How can a nanobody grip a surface that offers few large side chains to hold? This site on an N-acetyltransferase from Actinomycetota combines a glycine-rich stretch, where backbone is the main thing on offer, with a nonpolar helical patch and scattered charges.

Target sequence: MSQQITDNAGQGRYEIREDGALAGFAEYRLDAGSIVFTHTEVDPAFEGKGVGSALARGALDDVRSRDLSVVPQCPFIKAWIDRHPDYQDLLA

Starting nanobody: QVQLVESGGGMVQPGGSLRLSCAASGFTFSDYDMSWVRRAPGKGPEWVSTIDHNGRTISYADSVKGRFTISRDNAKNTLYLQMNSLKPEDTALYYCATVTFEGDGEYLHWGQGTQVTVSS

Structure prediction before any mutation:
Amino acid sequence: MSQQITDNAGQGRYEIREDGALAGFAEYRLDAGSIVFTHTEVDPAFEGKGVGSALARGALDDVRSRDLSVVPQCPFIKAWIDRHPDYQDLLA
Amino acid sequence: QVQLVESGGGMVQPGGSLRLSCAASGFTFSDYDMSWVRRAPGKGPEWVSTIDHNGRTISYADSVKGRFTISRDNAKNTLYLQMNSLKPEDTALYYCATVTFEGDGEYLHWGQGTQVTVSS
Repeated sequence: MSQQITDNAGQGRYEIREDGALAGFAEYRLDAGSIVFTHTEVDPAFEGKGVGSALARGALDDVRSRDLSVVPQCPFIKAWIDRHPDYQDLLA
Repeated sequence: QVQLVESGGGMVQPGGSLRLSCAASGFTFSDYDMSWVRRAPGKGPEWVSTIDHNGRTISYADSVKGRFTISRDNAKNTLYLQMNSLKPEDTALYYCATVTFEGDGEYLHWGQGTQVTVSS
């Protein structure tokens, strides 16, 4: 049960891997002091295992550490933030 | 089984209008926010608009504000997108999308999309 969340800056996305397999990603672009999340996917093989929540939490924790604000254009990150009040302070 | 089926796409000239529909089944439609997302040729997915479950909170991408109107009819389990003053850059495959929740799991659902082509 090895879960790894990384920022793939070359492709403009956070990625989540489960035991080395890519399980999902959250695409973004950077706008002066903000990160704009544009599209998120979780591989169907990993649905229902909390992978999406782990991806969102890991990505947003990293964003906070970088002092960026969040613009959640993608439906997934938006819905996740709406359900997690502790992360709403990141909203631009 | 969640199903989202988009319709209403087609070919129009710049300045024209189209109304897209998304028929939803397999979940309690009135409990969930709904979104429109589009994918233009050679580009990744672009969020267009979101409407909350009761229709009170609506947001749009800057590129479509003032031209597009999202709406929903919860009695008919249908999401709509009225697109006016269409531009060539609106050419895309348009999807409706929702995120459902079961326990700690999040599930992103998409339809097959409906093609909108705006050309002179």

Every effect on binding described here, like every structure, comes from computation rather than experiment. Residues are numbered sequentially along each chain, not by an antibody scheme. Each round mutates the working design, the best variant so far, and is ranked against it.

## Round 1

What's the binding verdict on F101V with E106H? Unfavorable: binding is predicted to weaken. These CDR3 mutations remove an aromatic ring and a negative charge. Neither the start nor the variant can be placed reliably on the target, so contacts cannot explain the result. The start remains the working design.

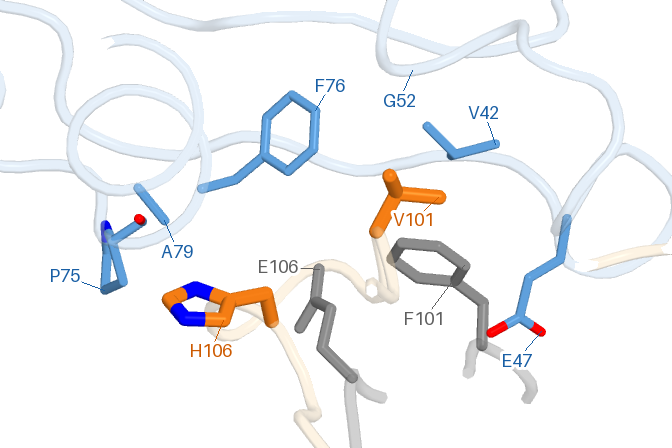
F101V and E106H near target E47, F76 and A79, with the old binder overlaid on the new pose; old side chains are gray, new ones orange and target residues blue. Here and below, any dashes link polar atoms that lie close in one sampled model; only those that persist from model to model count as bonds in the text.

## Round 2

Do D33L and G105D together strengthen binding? Yes, the prediction is stronger binding, now with a well-defined pose. In CDR1, L33 rests against target A79, a suitably nonpolar partner. In CDR3, D105 touches target G48 and hydrogen-bonds to the backbone of target G50. Either mutation could be responsible, and both are carried forward.

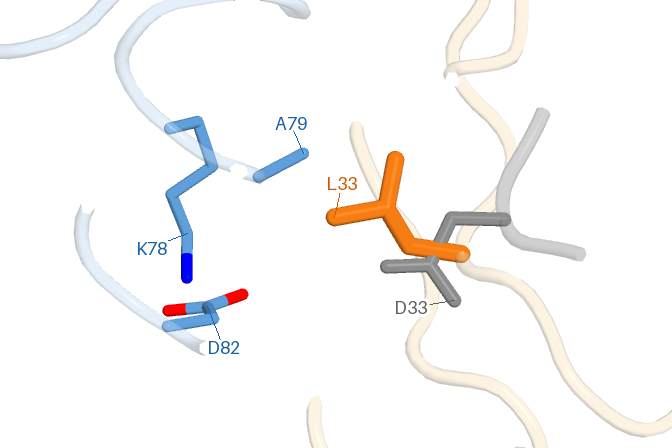
D33L beside target K78, A79 and D82.

## Round 3

Where does L108W stand relative to the working design? Behind it in predicted binding. L108 in CDR3 only grazes target T40, P75 and F76, whereas tryptophan presses against T40, E47 and F76. Other CDR3 contacts appear too, but binder V99 loses target P75 and A79, and binder D105 loses its bond to target G50. Fitting the large ring may cost more than it returns. Leucine stays.

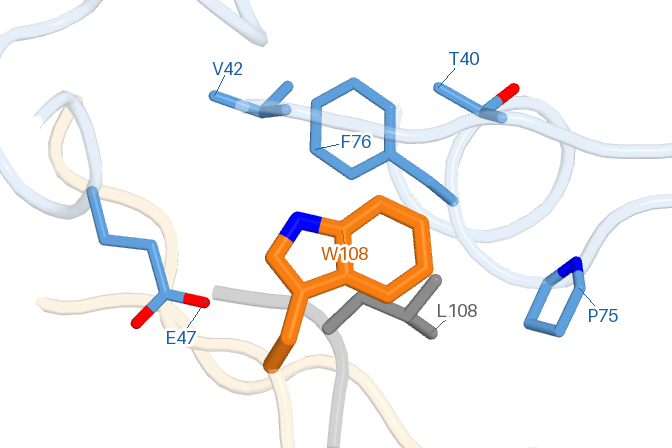
L108W among target T40, E47, P75 and F76.

## Round 4

If we swap in Y107R, does the binder hold on any differently? Yes, it is predicted to hold on better. The CDR3 tyrosine lies against target E47; arginine preserves that contact and adds a salt bridge, the likely source of the gain. Meanwhile, the hydrogen bond from binder D105 moves from the backbone of target G50 to that of G48. R107 joins the working design.

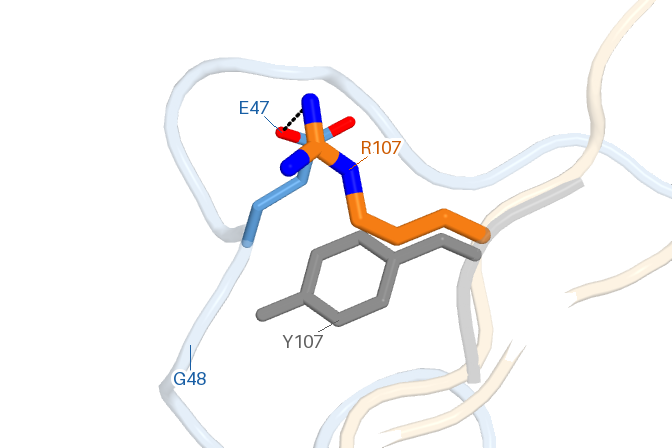
Y107R beside target E47 and G48.

## Round 5

What's the verdict on V99L? Very unfavorable: much weaker predicted binding. V99 in CDR3 nestles against target P75, F76 and A79, while the leucine variant has no dependable pose. Both residues are nonpolar, which suggests that size or shape is the trouble. Valine stays.

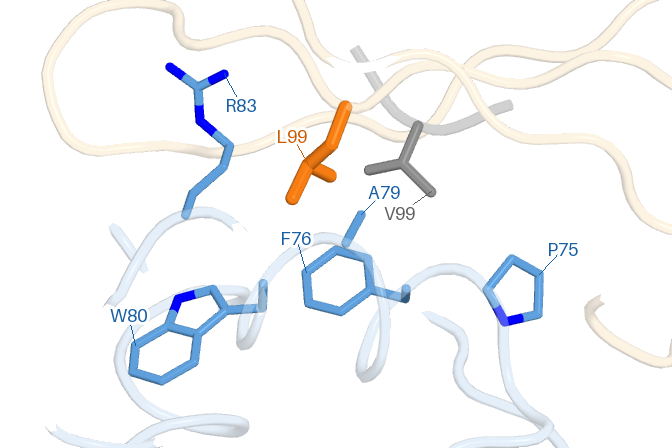
V99L near target P75, F76 and A79.

## Round 6

Does R107P strengthen binding? No, computed binding gets far weaker, and the binder's placement becomes uncertain. Proline cannot reproduce arginine's salt bridge to target E47, and its ring may also force an awkward bend at this point in CDR3. Arginine is retained.

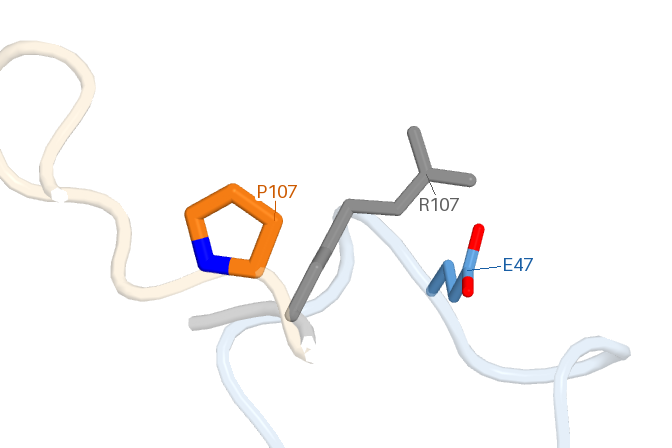
R107P beside target E47.

## Round 7

Where does L33Y stand against the working design? Far behind, by prediction. Binder L33 contacts target K78 and A79. Tyrosine touches both, hydrogen-bonds to their backbone and reaches target D82, yet binder E106 loses its salt bridge to target R83. The bulkier ring may shift the binder, though the contacts hardly account for so large a drop. Leucine stays.

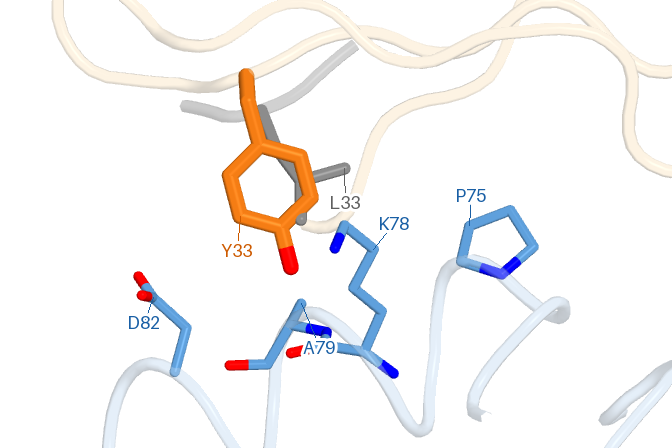
L33Y with target K78, A79 and D82.

## Round 8

With D104T and D105T swapped in, does the binder hold on differently? Yes, it is expected to lose much of its hold. In the working design, CDR3's D104 meets target S53, and its neighbor D105 hydrogen-bonds to the backbone of target G48. With two threonines, no reliable pose emerges. Their branching near the backbone may suit this loop poorly, but the two effects cannot be separated. Both aspartates remain.

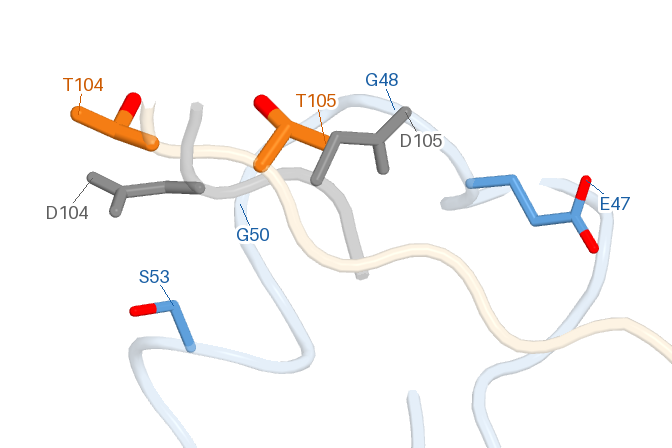
D104T and D105T near target G48, G50 and S53.

## Round 9

What's the binding verdict on V99F with L108I? Strongly unfavorable: modelled binding is much weaker, with no settled pose. Phenylalanine may crowd the spot where valine meets target P75, F76 and A79. Binder L108 only brushes target T40 and P75, but its replacement could also contribute. Neither mutation is kept.

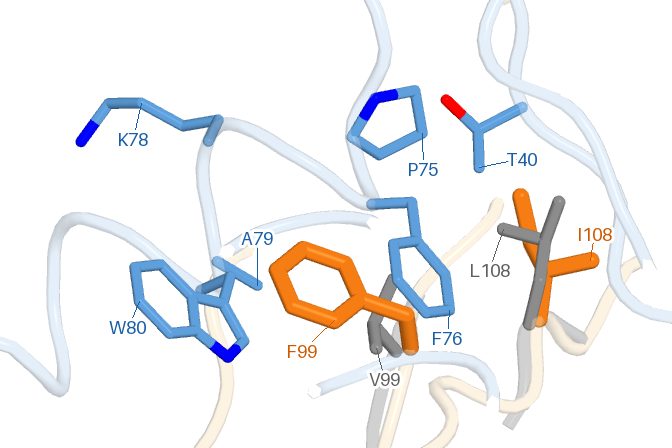
V99F and L108I overlaid on the earlier design's pose, near target T40, P75, F76 and A79.

## Round 10

Does V99E strengthen binding? No, predicted binding falls steeply, and the binder cannot be positioned with confidence. Glutamate would put a longer, charged side chain against nonpolar target P75, F76 and A79, probably adding the cost of burying a charge to a poor fit. Valine stays.

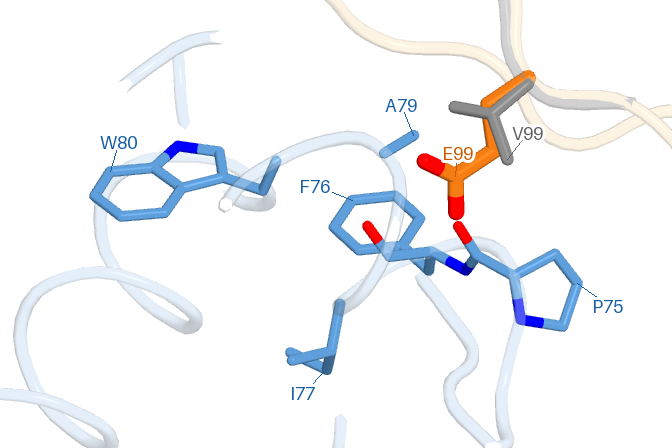
V99E overlaid on the earlier design's pose, near target P75, F76 and A79.

## Round 11

Where does S35Y rank beside the working design? Far behind in computed binding. The small CDR1 serine sits against target P75. Tyrosine contacts target A79 instead, while binder L33 loses that same partner and binder E106 loses its salt bridge to target R83. The ring seems to displace useful contacts, and serine is retained.

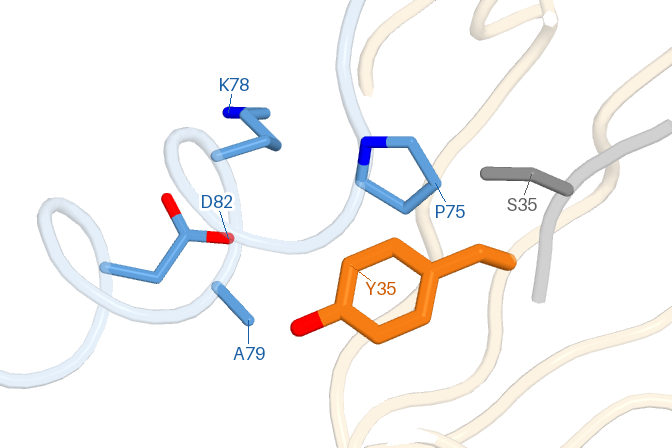
S35Y near target P75, K78 and A79.

## Round 12

If we swap in E106P, does the binder's hold change? Yes, it is predicted to tighten. E106 in CDR3 touches target S53 and F76, hydrogen-bonds to the S53 backbone and forms a salt bridge with target R83. Proline gives up both polar links and fits against target G52, S53 and F76.

Elsewhere, binder F101 gains target W80, binder D105 shifts its packing from target G48 to G50, and binder V99 loses target F76. Snug nonpolar contact and a stiffer loop plausibly outweigh the losses. P106 is carried forward.

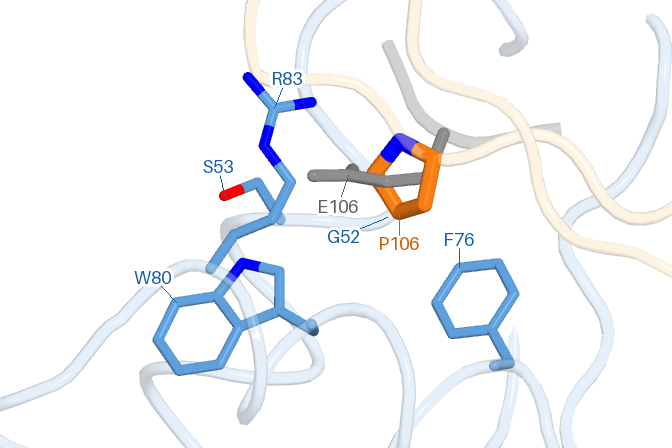
E106P among target G52, S53, F76, W80 and R83.

## Round 13

What's the verdict on L33P? Unfavorable: weaker binding is expected. Leucine reaches target K78 and A79, whereas proline makes no consistent contact. Binder S35 also loses target P75, and the binder's framework W47 loses its hydrogen bond to the backbone of target Q73. Proline may both shorten the reach of CDR1 and distort it. Leucine stays.

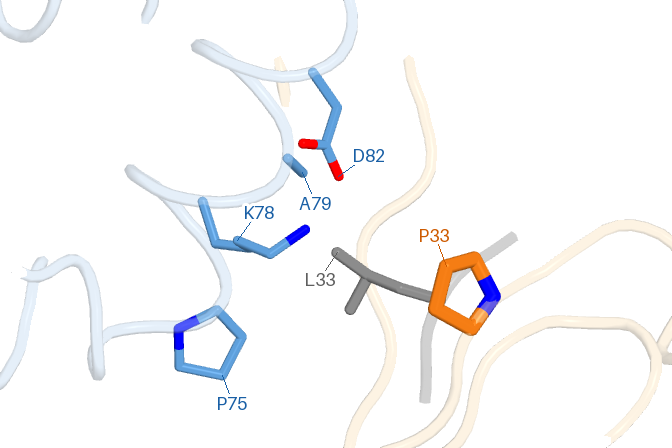
L33P near target P75, K78 and A79.

## Round 14

Do S35Q and V99Y together strengthen binding? No, modelled binding gets far weaker, and no trustworthy pose remains. Binder S35 and V99 both touch target P75, with V99 also meeting target A79. Enlarging both may overfill this region, although the pair alone cannot show which matters. Neither is kept.

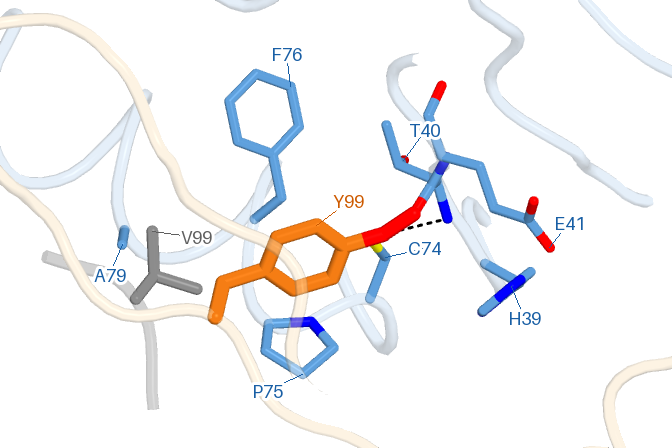
V99Y near target H39, T40, P75, F76 and A79.

## Round 15

Where does V99Y alone stand relative to the working design? Far behind in predicted binding, again without a reliable pose. Tyrosine is probably too large for valine's place against target P75 and A79. This mutation is thus enough to cause a large loss, which leaves the effect of S35Q unknown. Valine stays.

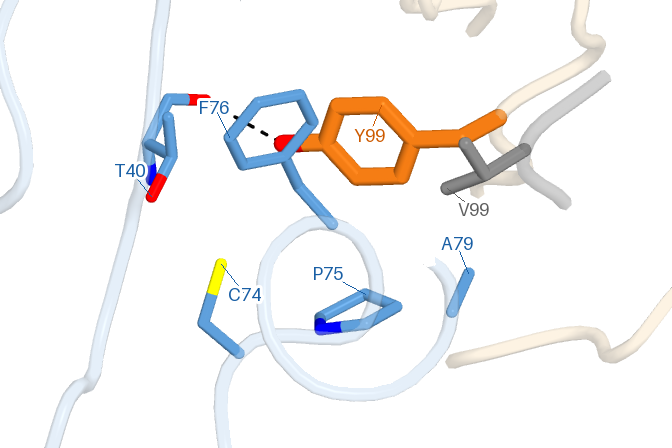
V99Y beside target P75, F76 and A79.

## Round 16

If we swap in P106D and R107K, does the binder hold on any differently? Yes, its predicted hold is much weaker. Binder K107 preserves the salt bridge to target E47. Binder D106 keeps target F76 and pairs with R83, but lacks proline's contacts with G52 and S53.

Binder V37 and A97 gain target P75, and binder V99 regains target F76. However, binder F101 loses target A79 and W80, and binder W47 loses its bond to target Q73. Removing proline may rearrange the loop, but lysine's share is not isolated. Both mutations are set aside.

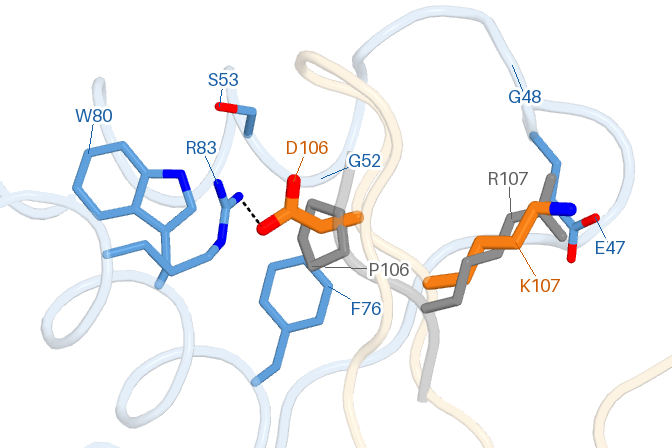
P106D and R107K among target E47, G52, S53, F76 and R83.

## What the predictions favor

The best design overall carries D33L, G105D, E106P and Y107R. It ranks far above the start in predicted binding, and its interface is modelled with confidence.

Final sequence: QVQLVESGGGMVQPGGSLRLSCAASGFTFSDYLMSWVRRAPGKGPEWVSTIDHNGRTISYADSVKGRFTISRDNAKNTLYLQMNSLKPEDTALYYCATVTFEGDDPRLHWGQGTQVTVSS

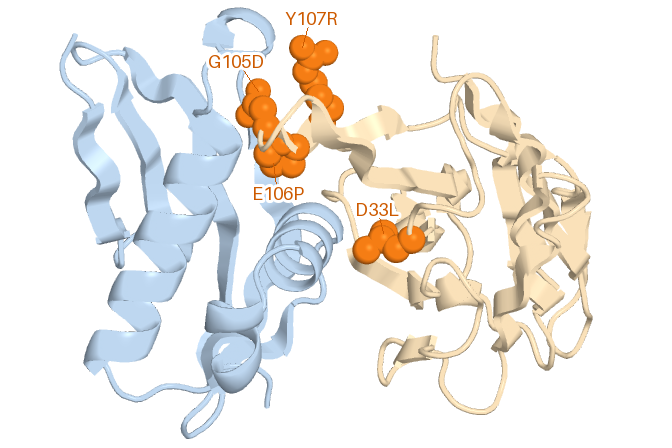
The whole final complex, with the target pale blue, the binder pale orange and side chains that differ from the start as orange spheres.

Against the target's helical patch, the predictions favor a close fit: leucine at binder position 33 on target K78 and A79, a small serine at 35 on target P75, and a compact valine at 99 on target P75 and A79. The binder's aromatic F101 covers target A79, W80 and R83, though it is never mutated alone.

Along the glycine-rich stretch, they favor proline at binder position 106 and positively charged arginine at 107, facing target E47. Aspartates at 104 and 105 are preferred to a pair of threonines: the first hydrogen-bonds to target S53 and H84, the second to the backbone of target G48. Untested framework contacts complete the interface, with binder P45 and W110 on target H39 and binder W47 on target Q73.

The predictions argue against larger side chains at binder position 99, bulky rings at 33, 35 or 108, and proline at 33 or 107. They also suggest judging each new contact by what it displaces elsewhere in the interface.